The target is a PqqD family protein from Bacillota.

Target sequence: MKLKNEFITYNTDDRQIMVATDTKLFSGLVKSNETAAFIIDCLKEETDEDSIIEKMLQEYDAPREVIAKDVHLVIEKLKGINAIDA

Starting binder: SILRKLIRLLKVMEERKRGNRRLKEEEEEFLFYLSDEELEEMIEEVVEEMEQNGEGVEVIPGNV

Backbone model:
Amino acid sequence: MKLKNEFITYNTDDRQIMVATDTKLFSGLVKSNETAAFIIDCLKEETDEDSIIEKMLQEYDAPREVIAKDVHLVIEKLKGINAIDA
Amino acid sequence: SILRKLIRLLKVMEERKRGNRRLKEEEEEFLFYLSDEELEEMIEEVVEEMEQNGEGVEVIPGNV
Repeated sequence: MKLKNEFITYNTDDRQIMVATDTKLFSGLVKSNETAAFIIDCLKEETDEDSIIEKMLQEYDAPREVIAKDVHLVIEKLKGINAIDA
Repeated sequence: SILRKLIRLLKVMEERKRGNRRLKEEEEEFLFYLSDEELEEMIEEVVEEMEQNGEGVEVIPGNV
């Protein structure tokens, strides 16, 4: 899975914003906190949930089950706005 | 619209990060003459305006 090429991001002081260059795909502004931005940044290259979880385990001090639920939730939200190429 | 303005600004910023400056024919010419700081300031102003209006803003919070 990978973030669609039409989605571009910009980092501000403490959050990431994202838009789609084709408004037929998604029309709006996405705001992501640091954790969600980490997951989204992983998706800029072809990957899977397990690979993202492994990267988060290296950066975050939290149980694997907690990280996995968070990764899945963020990915499901991205799928809901049509941002993911399966 | 305000969203389309934001999209134009972010496209210019993205191409500058790649070192590409050929977008001036597709975008307003003055955008390519702005400094990086001026462009970032315009982006932040547009984002603030969209946030104040609440229109079309999605929030994706990570919990970890």

Nothing here is measured in a lab: every structure and every outcome is a computed prediction.

## Positions 6 and 64

Can anyone tell me whether the binder loses or gains affinity with L to R at position 6 and V to D at position 64? It loses a great deal of predicted affinity against the starting design, our baseline.

Binder L6 rests on target V19, and binder V64 sits among target M56, Y60, V66, I67 and D70. The variant cannot be placed reliably, so its contacts are unknown. Charges probably suit these largely nonpolar spots poorly, and target D70 may repel an aspartate.

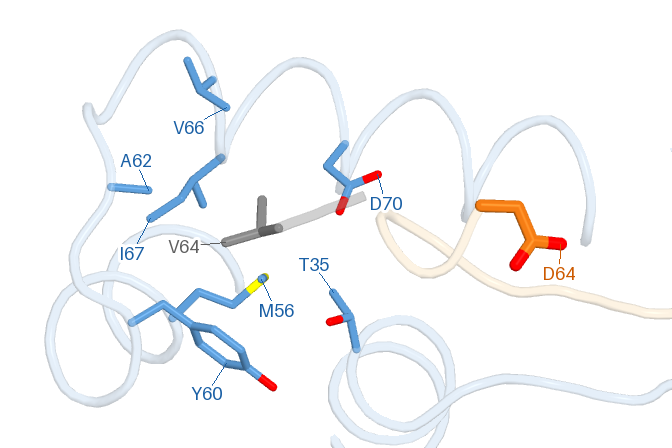
V to D at position 64, laid onto the earlier pose, with the old side chain gray, the new one orange and target residues, including Y60 and D70, blue. In every panel, a dashed line is a polar contact in that particular model; a bond that most other predictions lack is treated as absent in the text.

## Positions 3 and 51

Is L to R at position 3, with E to K at position 51, neutral for binding? No, it is predicted to be highly detrimental.

Again no dependable pose emerges. In the baseline, binder L3 lies against target S27 and G28, while binder E51 forms salt bridges with target R15 and K31. Reversing that charge plausibly turns attraction into repulsion, though either substitution could be responsible.

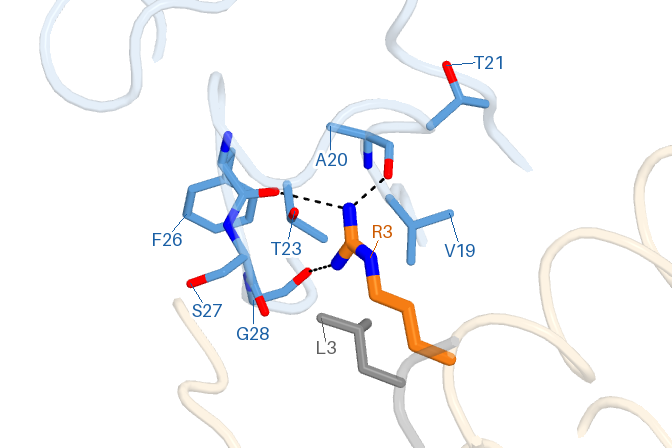
L to R at position 3, near target S27 and G28.

## Positions 13 and 14

What's the binding outcome of M to A at position 13 and E to N at position 14? A predicted improvement, and this variant becomes the baseline.

Binder A13 still touches target Y10 despite its smaller size. Where binder E14 only grazes target T9, the asparagine hydrogen-bonds to that residue's backbone. An amide can donate a hydrogen bond where a carboxylate cannot, which may explain the gain, but neither substitution is tested alone.

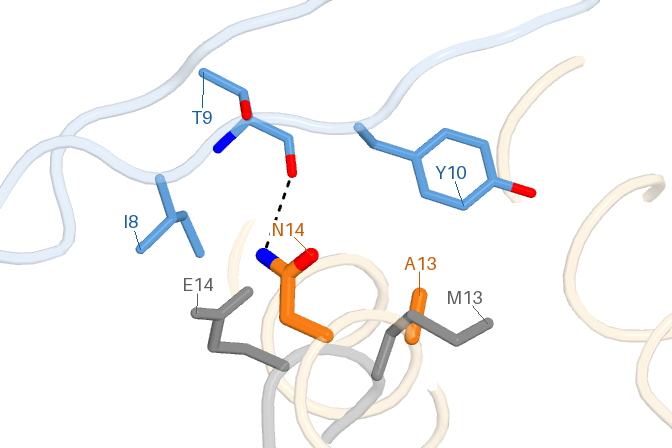
M to A at position 13 and E to N at position 14, beside target T9 and Y10.

## Positions 3 and 11

Suppose we drop the variant with L to F at position 3 and K to E at position 11. Would we miss a better binder? No, predicted binding declines sharply.

Binder F3 meets target S27 and G28 just as leucine does. Binder E11 only brushes target T21, where lysine packs, and binder L10 loses target V19. The shorter, acidic side chain or the bulky ring may unsettle the first helix.

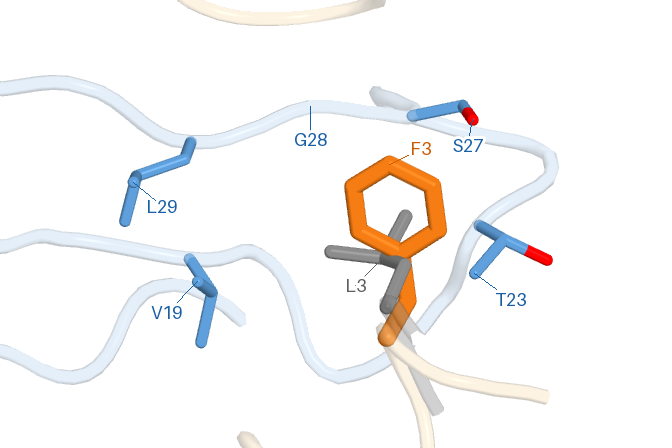
L to F at position 3, near target V19, S27 and G28.

## Positions 43 and 58

Does the variant with I to F at position 43 and E to L at position 58 lose or gain affinity? It is predicted to lose affinity.

Binder F43 stays on target Y10. Binder L58 keeps the backbone hydrogen bonds to target L29 and K31 and also reaches target I81. These local contacts don't explain the decline. The cost may lie elsewhere, since binder E51 loses its salt bridge to target R15 and binder I60 leaves target L78.

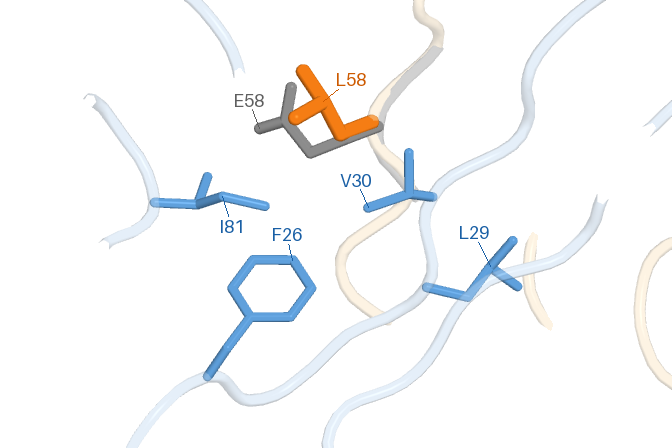
E to L at position 58, with target L29, V30 and I81.

## Positions 10 and 64

Is L to V at position 10, with V to N at position 64, a neutral change? No, modelled binding suffers.

The shorter binder V10 keeps target I8 and Y10 but no longer reaches target I17 and V19. Polar binder N64 finds no lasting partner, whereas valine nestles against target Y60, V66 and I67. Both substitutions give up hydrophobic packing, a likely reason for the loss.

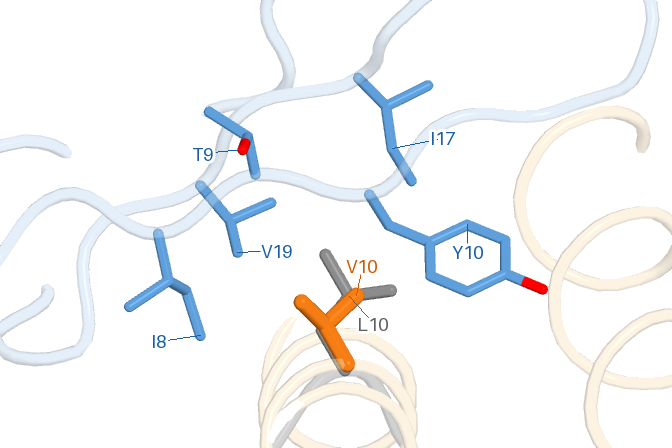
L to V at position 10, among target I8, Y10, I17 and V19.

## Positions 40 and 60

What happens to binding with E to A at position 40 and I to Q at position 60? No meaningful shift is predicted, so the baseline stays.

Binder Q60 rests on target N33, giving up isoleucine's packing with target V30, V74, K77 and L78 and its backbone bond to target K31. However, binder V57 gains backbone bonds to target L29 and K31, and binder A40 removes a negative charge near target D13. Gains and losses may cancel.

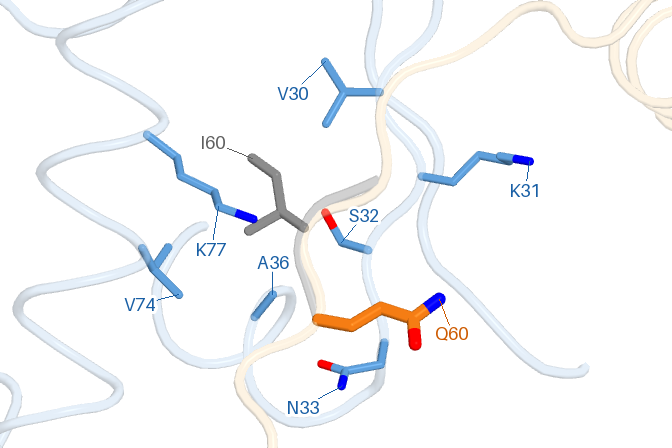
I to Q at position 60, near target V30, N33 and V74.

## Positions 60 and 64

If we skip I to H at position 60 with V to M at position 64, do we overlook a better binder? No, expected binding declines.

Binder H60 leaves the hydrophobic patch around target V30 and only skims target N33. Binder M64 reaches target M56 but loses the backbone hydrogen bonds to target T35 and D70. Binder V57 again pairs with the target strand, apparently too little compensation this time.

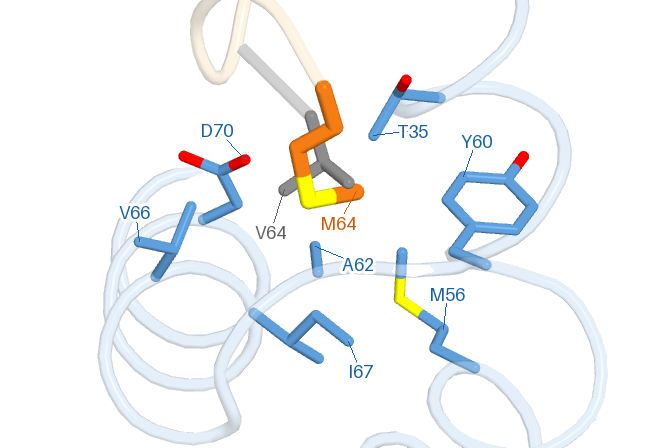
V to M at position 64, among target T35, M56, Y60 and D70.

## Positions 47 and 60

Who can tell me whether V to Q at position 47 and I to N at position 60 raise or lower affinity? They lower predicted affinity greatly.

Binder Q47 hydrogen-bonds to target R15 but leaves target I17. Binder N60 bonds to the backbone of target N33 but abandons the patch around target V30. Binder L6 and L10 also lose packing. The new polar bonds probably cannot repay so much lost hydrophobic contact.

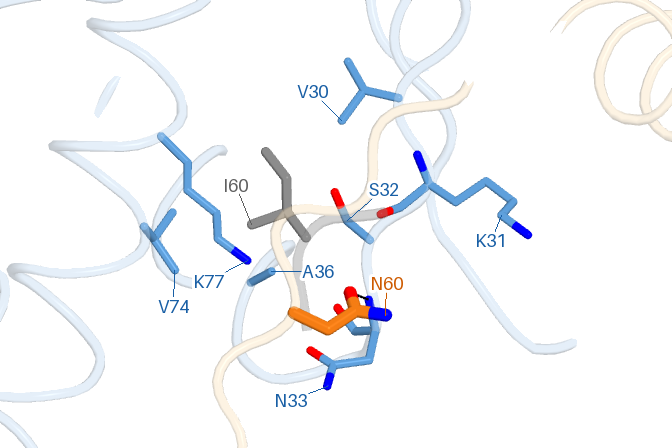
I to N at position 60, near target V30, S32 and N33.

## Positions 7 and 47

Are I to M at position 7 and V to I at position 47 neutral together? No, they are computed to be strongly detrimental.

Binder M7 retains target V19 and T21, and binder I47 retains target I17. Yet target L29 slips away from binder positions 6 and 47, and target T21 from binder K11. Side-chain shape may matter here, although these modest changes don't explain so large a drop.

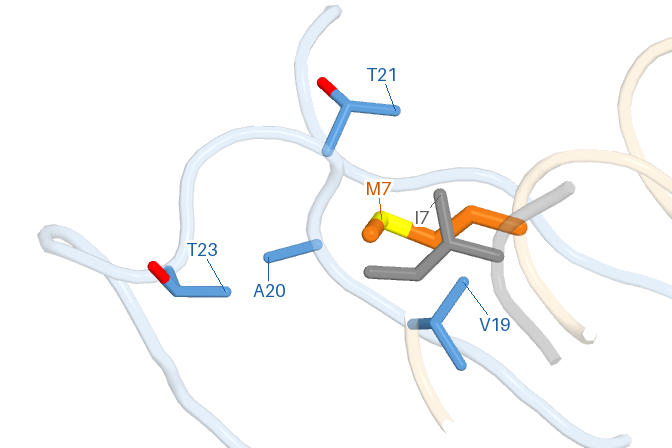
I to M at position 7, beside target V19 and T21.

## Positions 3 and 11 again

What comes of L to V at position 3 and K to H at position 11? A reduction in predicted binding.

Binder V3 barely reaches target S27 and G28, where leucine packs. Binder H11 loses target T21 and only grazes target I8. Both positions may need more reach to keep the first helix seated.

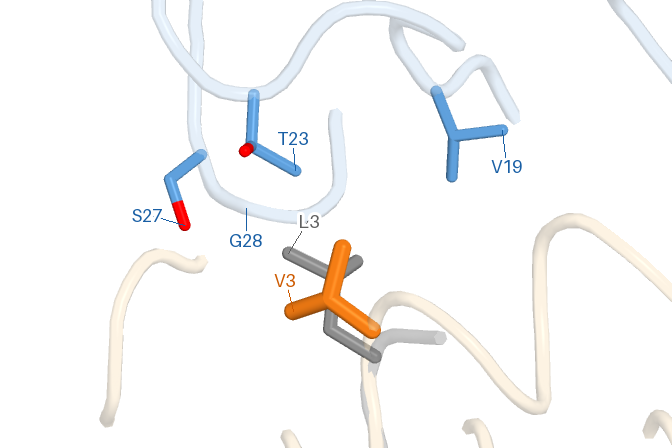
L to V at position 3, near target T23, S27 and G28.

## Positions 61 and 62

Suppose we drop P to I at position 61 with G to L at position 62. Would we miss a better binder? Yes, it is predicted to bind better, and we keep it as the baseline.

The pose shifts. Binder I61 lies against target K31, where proline made only glancing contacts nearby. Glycine offered just a backbone bond to target N33; binder L62 pairs with the backbones of target K31 and N33 and packs against target V30, S32 and K77. Binder E58 now meets target F26 and S27, though binder E51 loses its salt bridge to target R15.

Proline lacks a backbone NH and glycine is very flexible, so replacing them plausibly steadies the strand while adding nonpolar surface.

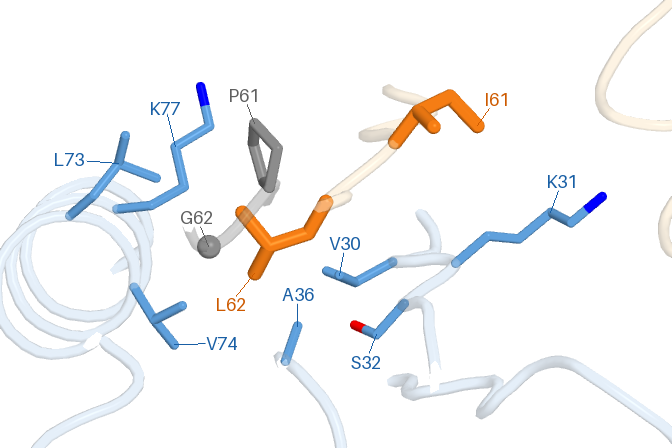
P to I at position 61 and G to L at position 62, with the old binder laid onto the new pose beside target V30, K31, S32 and K77.

## Positions 11 and 46

Is affinity lost or gained with K to Q at position 11 and V to T at position 46? Neither is predicted, and the baseline stands.

Binder Q11 keeps lysine's contact with target T21, suggesting that a long, flexible side chain can serve without a positive charge. Binder position 46 has no stable target contact before or after.

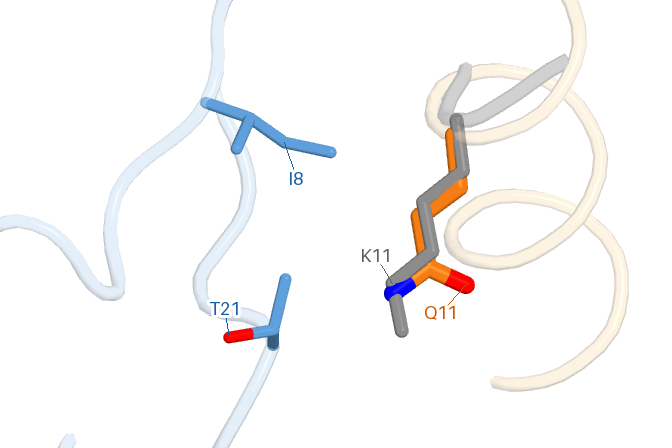
K to Q at position 11, with target I8 and T21.

## Positions 11 and 56

Would you call K to H at position 11, with G to Y at position 56, neutral? No, the predicted effect is detrimental.

Binder H11 again trades target T21 for a faint touch on target I8, which makes histidine a suspect. Binder Y56, like glycine, hardly meets target S27, but losing glycine's flexibility in this loop could also contribute.

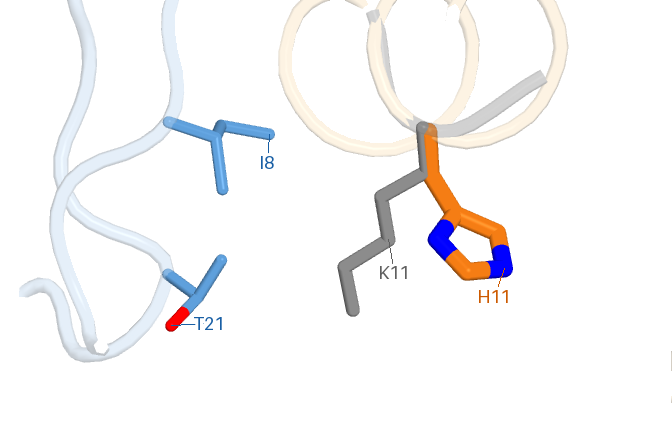
K to H at position 11, with target I8 and T21.

## Positions 17 and 36

What's the outcome of K to R at position 17 and D to L at position 36? An improvement in predicted binding, so both substitutions join the baseline.

Binder K17 only brushes target Y10 and N11. Arginine packs against that tyrosine and hydrogen-bonds to it and to the backbone of target N11, as its broad guanidinium group is well suited to do. Binder L36 just reaches target Y10, where aspartate had no steady contact. Binder E40 also bonds to target Y10 and no longer crowds target D13. Either substitution may drive the gain.

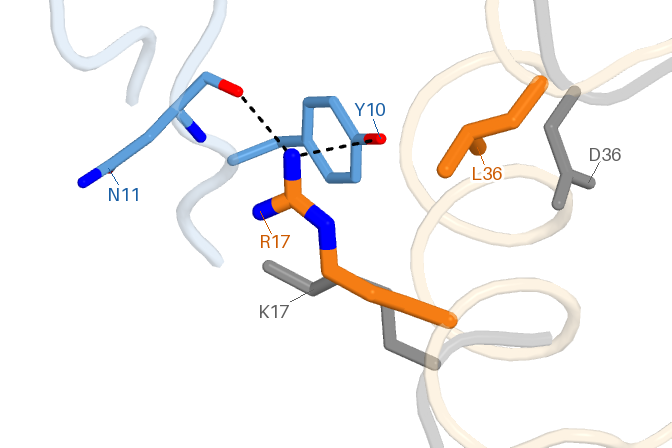
K to R at position 17 and D to L at position 36, beside target Y10 and N11.

## Positions 44 and 58

If we set aside E to D at position 44 with E to Q at position 58, do we miss a better binder? No, it is expected to bind about the same, so the baseline stays.

Binder D44 gains a hydrogen bond to target T12 and a salt bridge to target R15 but remains near the negative target D13. Binder Q58 preserves the packing on target F26 and the backbone bonds to target S27 and L29, none of which needs a charge. The added bonds bring no evident benefit.

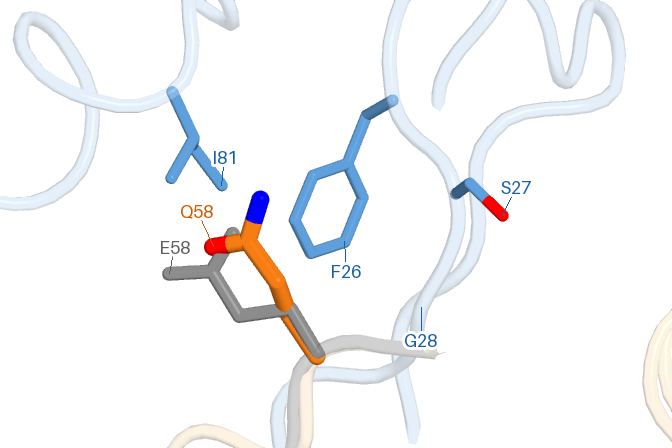
E to Q at position 58, near target F26 and S27.

## What the target wants

The best design combines M to A at position 13, E to N at position 14, K to R at position 17, D to L at position 36, P to I at position 61 and G to L at position 62. It is predicted to bind far better than the start, with a confidently modelled interface.

Final binder: SILRKLIRLLKVANERRRGNRRLKEEEEEFLFYLSLEELEEMIEEVVEEMEQNGEGVEVIILNV

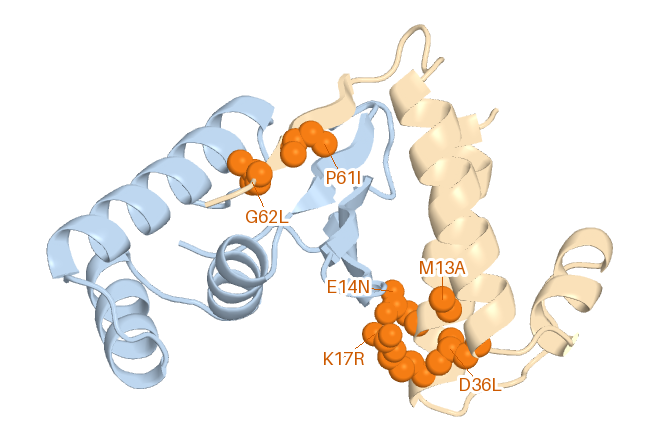
The final complex, with the target pale blue, the binder pale orange and side chains that differ from the start as orange spheres.

The predictions favor a binder strand, positions 58 to 62, that pairs with the target backbone from S27 to N33. Hydrophobic binder I60 and L62 cover target V30 and K77, while binder V64 rests against the target's helices.

They also favor closely fitted nonpolar side chains on the binder's helices. Binder L3 covers target S27 and G28, and binder L6, I7, L10 and V47 cover the surface formed by target I17, V19 and L29. Around target T9 to N11, hydrogen-bond donors such as binder N14 and R17 fit well, and lysine or glutamine at binder position 11 keeps target T21 in reach.

Because the substitutions come in pairs, each preference is an inference. With that caution, the predictions argue against placing charges on the nonpolar contacts, shortening binder L3 or L10, using histidine at binder position 11, or assuming that one hydrophobic shape can stand in for another.